The target is a bacterial Coenzyme Q-binding protein COQ10 START domain-containing protein.

Target sequence: MARVELETVIHAPLETVYAIARDVEAFPEFMPDVKSVKILEKSADGSRTLTEWVAYASQLKLQVKWTEEDIWDDAHHTCRFRQVKGDYDQMEGLWEFLPHAEGTLFRSTLDYELRVPLLGAIVQKVVHHLVTQNLKGILEGVKAQAEAKARGS

Starting nanobody, numbered sequentially along its chain: DVQLVESGGGLVQPGGSLRLSCAASGFTSSIIIMGWFRQAPGKEREFIGAIVIAFGELFYAVSVKGRFTISRDNSKNTLYLQMNSLRPEDTAVYYCAAIAQLFGSPREDFWYWGQGTLVTVSS

Folding the sequences together gives this model.
């Protein structure tokens, strides 16, 4: 398992940031490396979703497709997710939205496994870079959208 | 059709130099990694070196570091291997290889291989 940990401080209220991150089907509208997100299933209270993602590794013109189960805790502003089907051998993660003196701290942890025969170390280094860049793009997209919304209100 | 075509192999004296070329064609997606491998008779295929195309990052096996240099011509989609200070133990068939896919299954099919070019280092 490889791990990517990223965080960013967003200069916007926590509820604004969380609402933007919660609306995952809107991500393709402002995140160029997210091609599509589709909610396939939703529990009655909306806390569990099954989502299908297609993302670009645009530096390499690659697509990555997966389906994940998302468990949203709206009271604590978290999302725990795991791949149920897709291109990873394994993938799971956590989004946390925490109070911060300058606004909101968006923290993301992603654990993944992708095995490729021959040159495993070189291939793993490339994959790790791509996953890190994709996750960074999501955090930066949420940040930009939330900060723009906070300025316009 | 995807093709990798090596050229430039031949007979060379110890201490000599040789430059191999690999022309890539027919790829429908971007090539991610290109590299060189070699196989001496009765031995397993040995990694020589590779480039990550988008980043320009180079990797070399310890056995050839400082003697071999990988370069690339983006306009011709061609990978080169400059081999200097050649030794008898460098005698092998040299293969060009490429990865254009990091996802999907089976993972063994991620590599595309050329037919190889023979390098013989002998006095």
């Amino acid at each position: 398992m490889a791990r990517v940990e990223l965080e960013t401080v967003i200069h916007a209220p926590l509820e604004t940031v969380y609402a933007i991150a919660r609306d995952v089907e809107a991500f393709p509208e402002f995140m160029p490396d997210v091609k599509s997100v589709k909610i396939l299933e939703k529990s009655a209270d909306g806390s569990r979703t099954l989502t299908e993602w297609v993302a670009y590794a645009s530096q390499l013109k690659l697509q990555v497709k997966w389906t994940e189960e998302d468990i949203w805790d709206d009271a604590h502003h978290t999302c725990r997710f795991r791949q149920v089907k897709g291109d990873y051998d394994q993938m799971e993660g956590l989004w946390e939205f925490l109070p911060h003196a300058e606004g909101t701290l968006f923290r993301s942890t992603l654990d993944y496994e992708l095995r490729v025969p021959l040159l495993g170390a070189i291939v793993q280094k490339v994959v790790h870079h791509l996953v890190t860049q994709n996750l960074k793009g999501i955090l930066e997209g949420v940040k930009a959208q939330a900060e723009a919304k906070a300025r316009g209100s | 059709d995807v093709q990798l075509v090596e050229s430039g192999g031949g007979l060379v004296q110890p201490g000599g130099s040789l430059r191999l070329s690999c022309a890539a064609s027919g790829f429908t997606s971007s090539i991610i990694i290109m590299g060189w491998f070699r196989q001496a008779p009765g031995k397993e295929r040995e990694f020589i070196g590779a480039i990550v195309i988008a980043f320009g990052e180079l990797f070399y096996a310890v056995s050839v570091k400082g003697r071999f240099t990988i370069s690339r011509d983006n306009s011709k989609n061609t990978l080169y291997l400059q081999m200097n200070s050649l030794r008898p133990e460098d005698t092998a068939v040299y293969y060009c290889a490429a990865i254009a896919q990091l996802f999907g299954s089976p993972r063994e099919d991620f590599w595309y291989w050329g037919q190889g070019t023979l390098v013989t280092v002998s006095s």

All structures and outcomes here are computed predictions, and none has been measured.

## Variant 1: L102F

Problem: Does L102F, in the binder's CDR3, improve on the starting design?

Solution: No, it is predicted to bind worse. Leucine rests against target L62, whereas the phenylalanine variant cannot be placed reliably on the target. The larger, rigid ring may fit poorly here. The starting design remains the parent sequence.

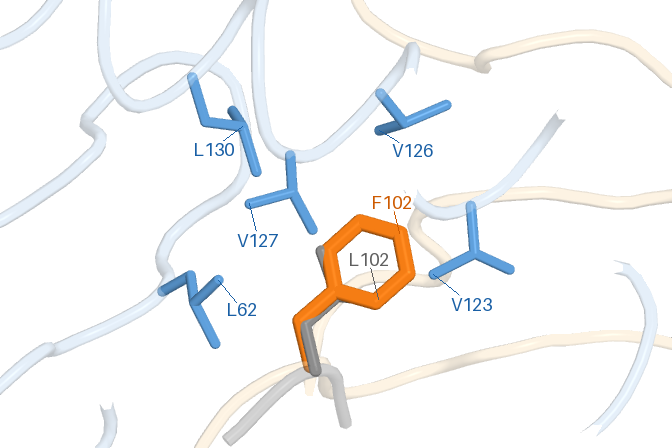
L102F near target L62, V123, V126, V127 and L130, with the old side chain gray, the new one orange and target residues blue. The close-ups each come from a single predicted structure, whose polar contacts are dashed; the text goes by what most predictions agree on, which may be fewer bonds.

## Variant 2: V52I

Problem: How does V52I, in CDR2, compare with the parent sequence?

Solution: It is a better predicted binder and becomes the parent sequence. Valine touches target V126, while isoleucine also reaches I122 on the same helix. Binder I32 gains contact with target V126, and binder I33 with target I122. The extra carbon probably helps fill the space against this hydrophobic face.

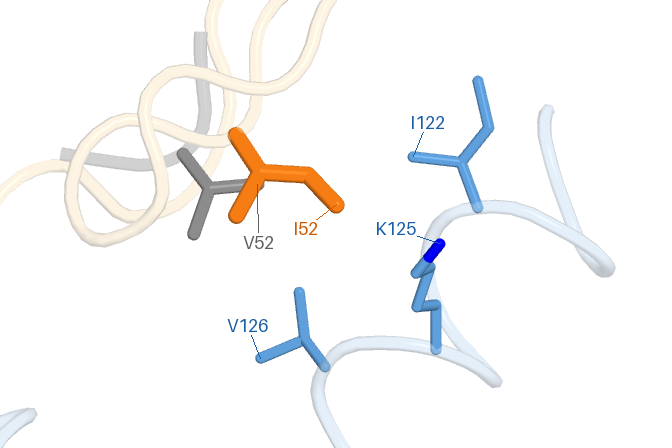
V52I beside target I122, K125 and V126.

## Variant 3: F103N

Problem: What follows from F103N in CDR3?

Solution: The edit is predicted to be severely damaging and is dropped. Phenylalanine lies against target V64, D87 and L114; with asparagine, no dependable complex emerges. A small polar amide presumably cannot replace a broad ring spanning strand and loop residues.

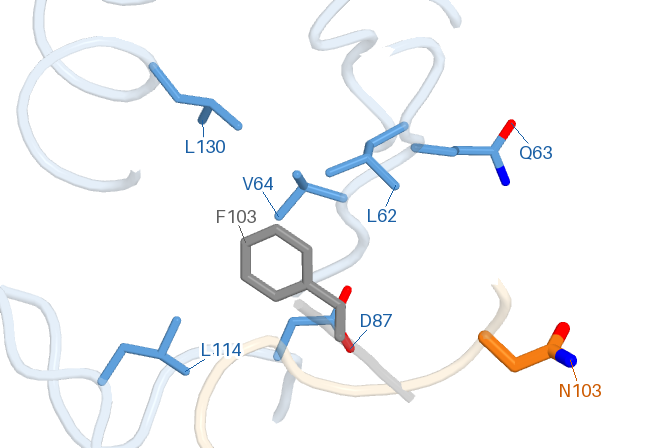
F103N laid onto the parent's pose, near target V64, D87 and L114.

## Variant 4: I52Y

Problem: How does the binder fare with I52Y in CDR2?

Solution: It underperforms badly in silico, so I52 stays. Isoleucine nestles against target I122 and V126, but the variant's placement is uncertain. Since valine and isoleucine both fit, tyrosine may be too bulky to sit against the helix.

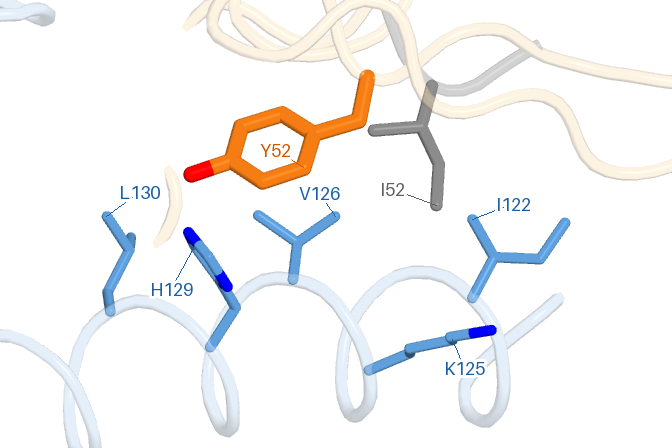
I52Y with target I122, K125, V126, H129 and L130.

## Variant 5: F55Y

Problem: F55Y adds a hydroxyl to a CDR2 ring. What is the effect?

Solution: The variant is expected to be a weaker binder and is set aside. Phenylalanine touches target V126 and H129, while tyrosine keeps only H129. Binder R107 also loses contact with target P117. The polar hydroxyl may shift the ring on this partly hydrophobic surface.

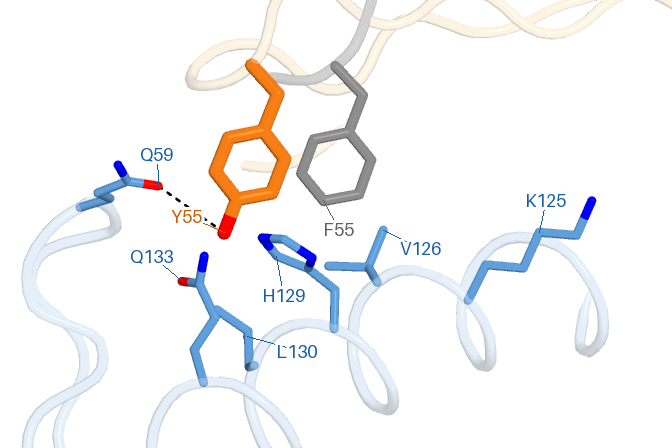
F55Y near target Q59, V126 and H129.

## Variant 6: F55L+W111Y

Problem: What happens when F55L in CDR2 is paired with W111Y in CDR3?

Solution: The pair is predicted to be tolerated, with no clear change, and the parent sequence stands. Binder L55 keeps target H129 and trades V126 for L60. Binder Y111 retains tryptophan's contacts, adds packing against target V116 and P117, and gains a hydrogen bond to the L119 backbone.

Elsewhere, binder A54, I99 and L102 pick up target L60, L119 and V123, respectively, while binder R107 loses target P117. From this variant alone, the edits could each be neutral or could cancel out.

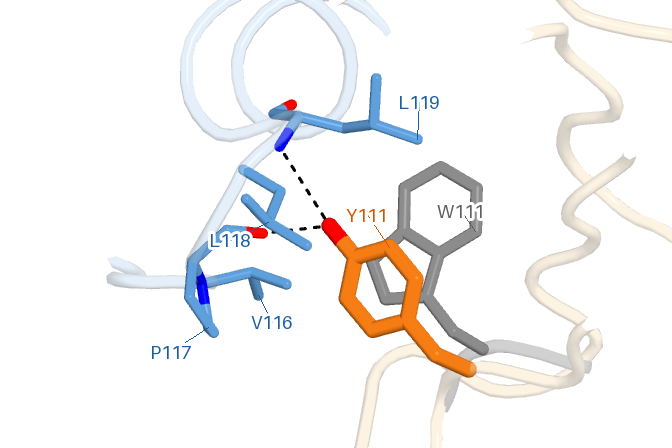
W111Y beside target V116, P117, L118 and L119.

## Variant 7: I52Y+R107K

Problem: Does I52Y in CDR2, together with R107K in CDR3, help or hurt?

Solution: The combination is a poorer predicted binder and is not kept. In the parent sequence, I52 meets target I122 and V126. Binder R107 forms a salt bridge with target D89, hydrogen-bonds to the backbones of D87 and R115, and leans on L114 and P117.

Lysine preserves the charge but lacks arginine's branched hydrogen-bonding group. The variant has no trustworthy modelled arrangement, so contacts cannot explain why the loss is smaller than with I52Y alone.

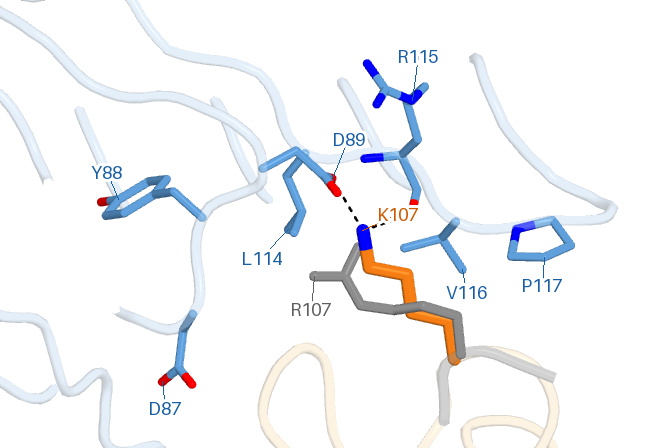
R107K among target D87, D89, L114, R115 and P117.

## Variant 8: F59H+F103K

Problem: What is expected of F59H in CDR2 combined with F103K in CDR3?

Solution: This variant is predicted to bind far worse, and neither edit is retained. Binder F59 normally covers target I122, and binder F103 meets target V64, D87 and L114. With both replaced, the binding geometry is unresolved. Lost hydrophobic surface is a plausible cause, though the blame cannot be divided between the edits.

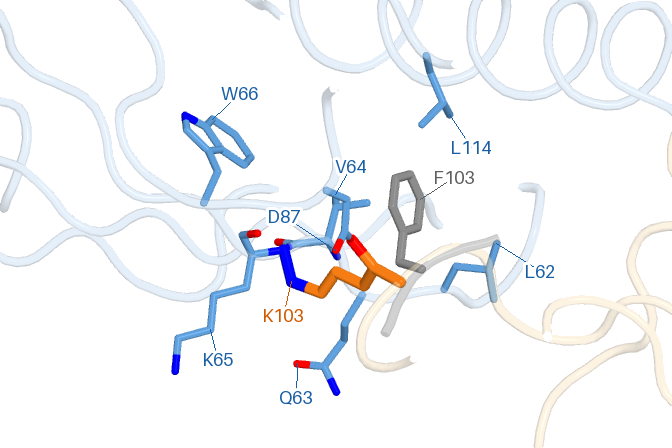
F103K near target L62, V64, W66, D87 and L114.

## Variant 9: W111Y

Problem: How does the CDR3 edit W111Y perform on its own?

Solution: It outperforms the parent sequence in silico and takes its place. Tryptophan touches target L118 and L119 and hydrogen-bonds to the P117 backbone. Tyrosine preserves these interactions, adds a hydrogen bond to the L119 backbone and settles against V116 and P117. Its smaller ring and hydroxyl seem to suit a loop offering both nonpolar side chains and exposed backbone.

Binder L102 gains target V123 and binder F103 gains target L130, while binder F55 moves from target V126 to L60 and binder R107 loses target P117. The result suggests that F55L offset this benefit in variant 6.

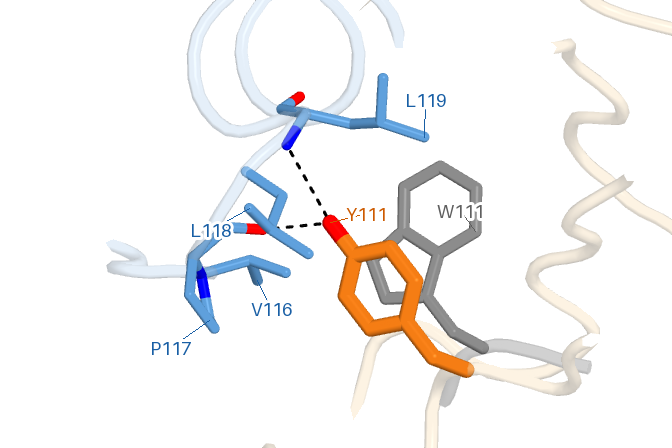
W111Y with target V116, P117, L118 and L119.

## Variant 10: F103D

Problem: What does F103D, which puts an acid into CDR3, do?

Solution: It yields a much poorer predicted binder and is discarded. The phenylalanine ring contacts target V64, D87, L114 and L130, whereas the aspartate variant has no convincing fit. Aspartate removes the ring's surface and may also be repelled by target D87.

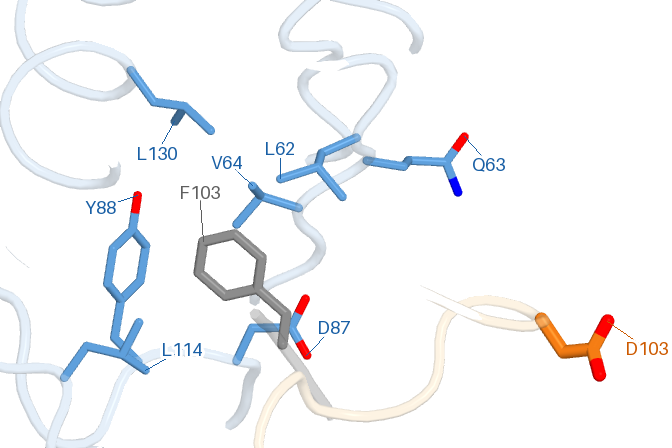
F103D laid onto the parent's pose, near target V64, D87, L114 and L130.

## Variant 11: F55Y

Problem: With Y111 now in the binder, how does the CDR2 edit F55Y fare?

Solution: It is again predicted to be damaging, and F55 stays. Tyrosine keeps target H129 but exchanges L60 for V126, and binder F103 loses target L130. Because tyrosine loses V126 in variant 5 and gains it here, that contact cannot explain both outcomes. The cost of accommodating the hydroxyl is a likelier common cause.

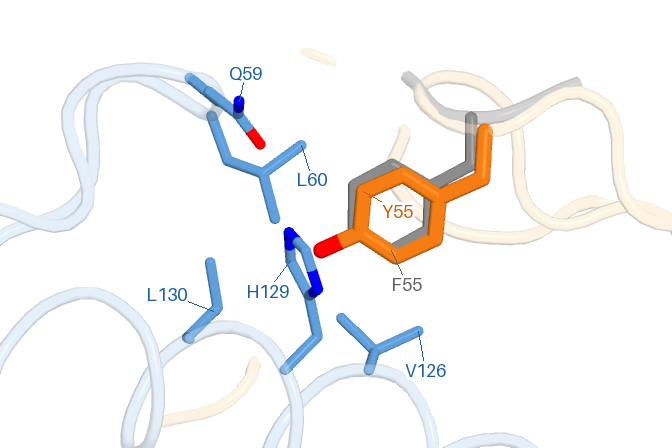
F55Y beside target Q59, L60, V126, H129 and L130.

## Variant 12: S30D+R107D

Problem: What results from S30D in CDR1 together with R107D in CDR3?

Solution: The variant is expected to be a far weaker binder, so the parent sequence is unchanged. Binder S30 only grazes target K61, while D30 lies against it and forms a salt bridge. Binder D107, however, holds no stable contact, giving up arginine's interactions with target D87, D89, L114 and R115. Binder L102 and F103 also lose target V126 and L130, respectively.

Reversing the charge beside the target's acids probably outweighs the new salt bridge, although neither edit is tested alone.

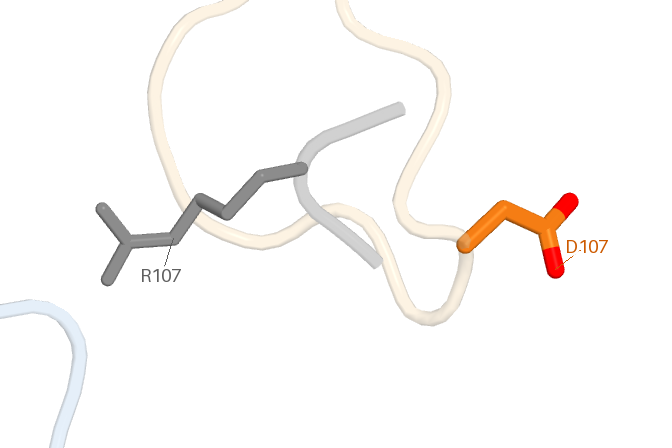
R107D, with the parent binder laid onto the variant's pose.

## Variant 13: L102N

Problem: L102N places an amide in CDR3. How does it compare?

Solution: It is predicted to bind much worse and is rejected. Leucine sits among target L62, V123 and V126, while the asparagine variant cannot be positioned with confidence. Asparagine is similar in size but polar. Taken with L102F, this suggests that the site favors both hydrophobicity and a leucine-like shape.

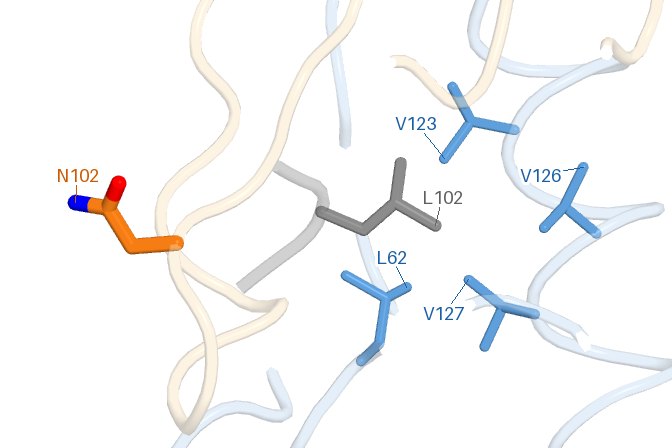
L102N laid onto the parent's pose, with target L62, V123, V126 and V127.

## Variant 14: R107M

Problem: What is the effect of R107M in CDR3?

Solution: The variant underperforms in silico, and R107 is retained. Methionine lies along target L114, R115, V116 and P117, but lacks arginine's salt bridge to D89 and its hydrogen bonds to the D87 and R115 backbones. Binder G104 gains a backbone hydrogen bond to target D87, while binder L102 loses target V123 and V126, and binder F103 loses target L130. Extra packing along the loop apparently cannot repay these losses.

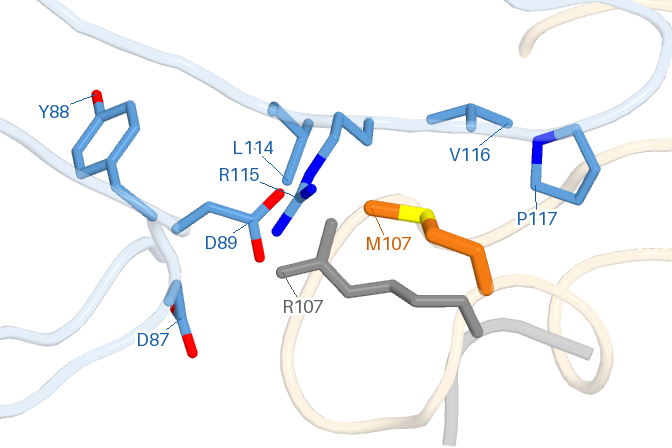
R107M among target D87, D89, L114, R115, V116 and P117.

## Variant 15: F103P

Problem: How does the binder respond to F103P in CDR3?

Solution: The edit is predicted to be highly damaging and is left behind. Phenylalanine reaches target V64, D87, L114 and L130; with proline, the complex is too uncertain to interpret. Proline may distort CDR3, but the loss of the aromatic ring is what every replacement here shares.

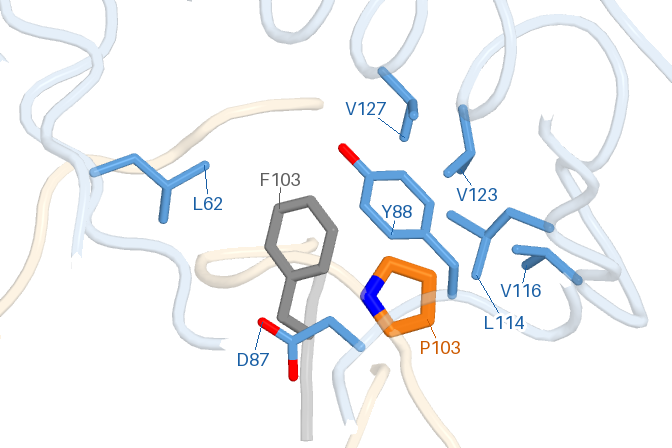
F103P near target L62, D87, Y88 and L114.

## Variant 16: S105V+F110L

Problem: What do S105V and F110L, both in CDR3, do together?

Solution: The pair is predicted to be advantageous and enters the parent sequence. Binder S105 has no lasting contact, whereas V105 just brushes target D87. Binder L110 touches target V116, as phenylalanine does. Nearby, binder F103 gains target Y88 and binder G104 makes a backbone hydrogen bond to target D87, though binder L102 loses target L62. CDR3 may settle more favorably as a whole, but neither edit can be credited separately.

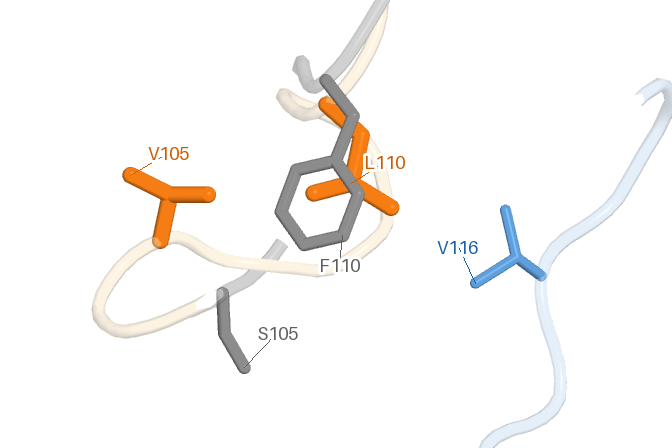
S105V+F110L with target V116.

## Variant 17: F59P

Problem: What comes of F59P in CDR2?

Solution: The variant is a far poorer predicted binder and is not adopted. Phenylalanine rests on target I122 and K125, and no reliable arrangement is found with proline. Proline removes the aromatic surface and constrains the backbone, either of which could unsettle the fit against the helix.

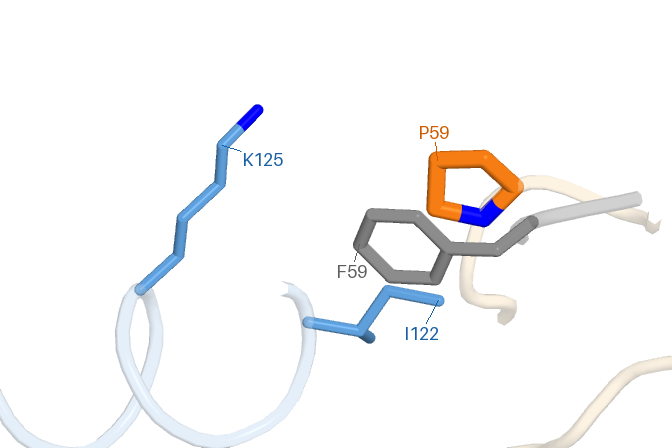
F59P beside target I122 and K125.

## What this target wants from a binder

The best design in the series is variant 16, which carries V52I+S105V+F110L+W111Y and is predicted to bind far better than the start, with a confidently modelled interface.

Final sequence: DVQLVESGGGLVQPGGSLRLSCAASGFTSSIIIMGWFRQAPGKEREFIGAIIIAFGELFYAVSVKGRFTISRDNSKNTLYLQMNSLRPEDTAVYYCAAIAQLFGVPREDLYYWGQGTLVTVSS

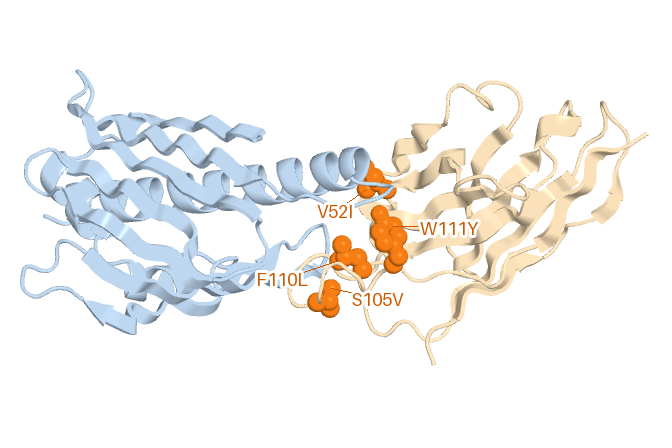
The final complex, with the target pale blue, the binder pale orange and the side chains that differ from the start as orange spheres.

Along the target helix bearing I122, V123, V126 and H129, the predictions favor hydrophobic binder side chains of the appropriate size: isoleucine at 52, leucine at 102 and phenylalanine at 55 and 59. Binder I32 and I33 extend this surface, and binder E57 forms a salt bridge with target K125, although no variant tests these positions.

At the target loop from V116 to L119, the predictions favor binder Y111, which combines packing with hydrogen bonds to the backbone, flanked by binder L110 and framework F37, F47 and W113. Around target V64, D87 and D89, they favor the aromatic ring of binder F103 and the charge and hydrogen bonding of binder R107. Binder V105 and L110 are supported only as a pair.

The predictions argue against tyrosine at binder positions 52 and 55, phenylalanine or asparagine at 102, polar or charged residues at 103, proline at 59 or 103, and removal or reversal of the positive charge at 107.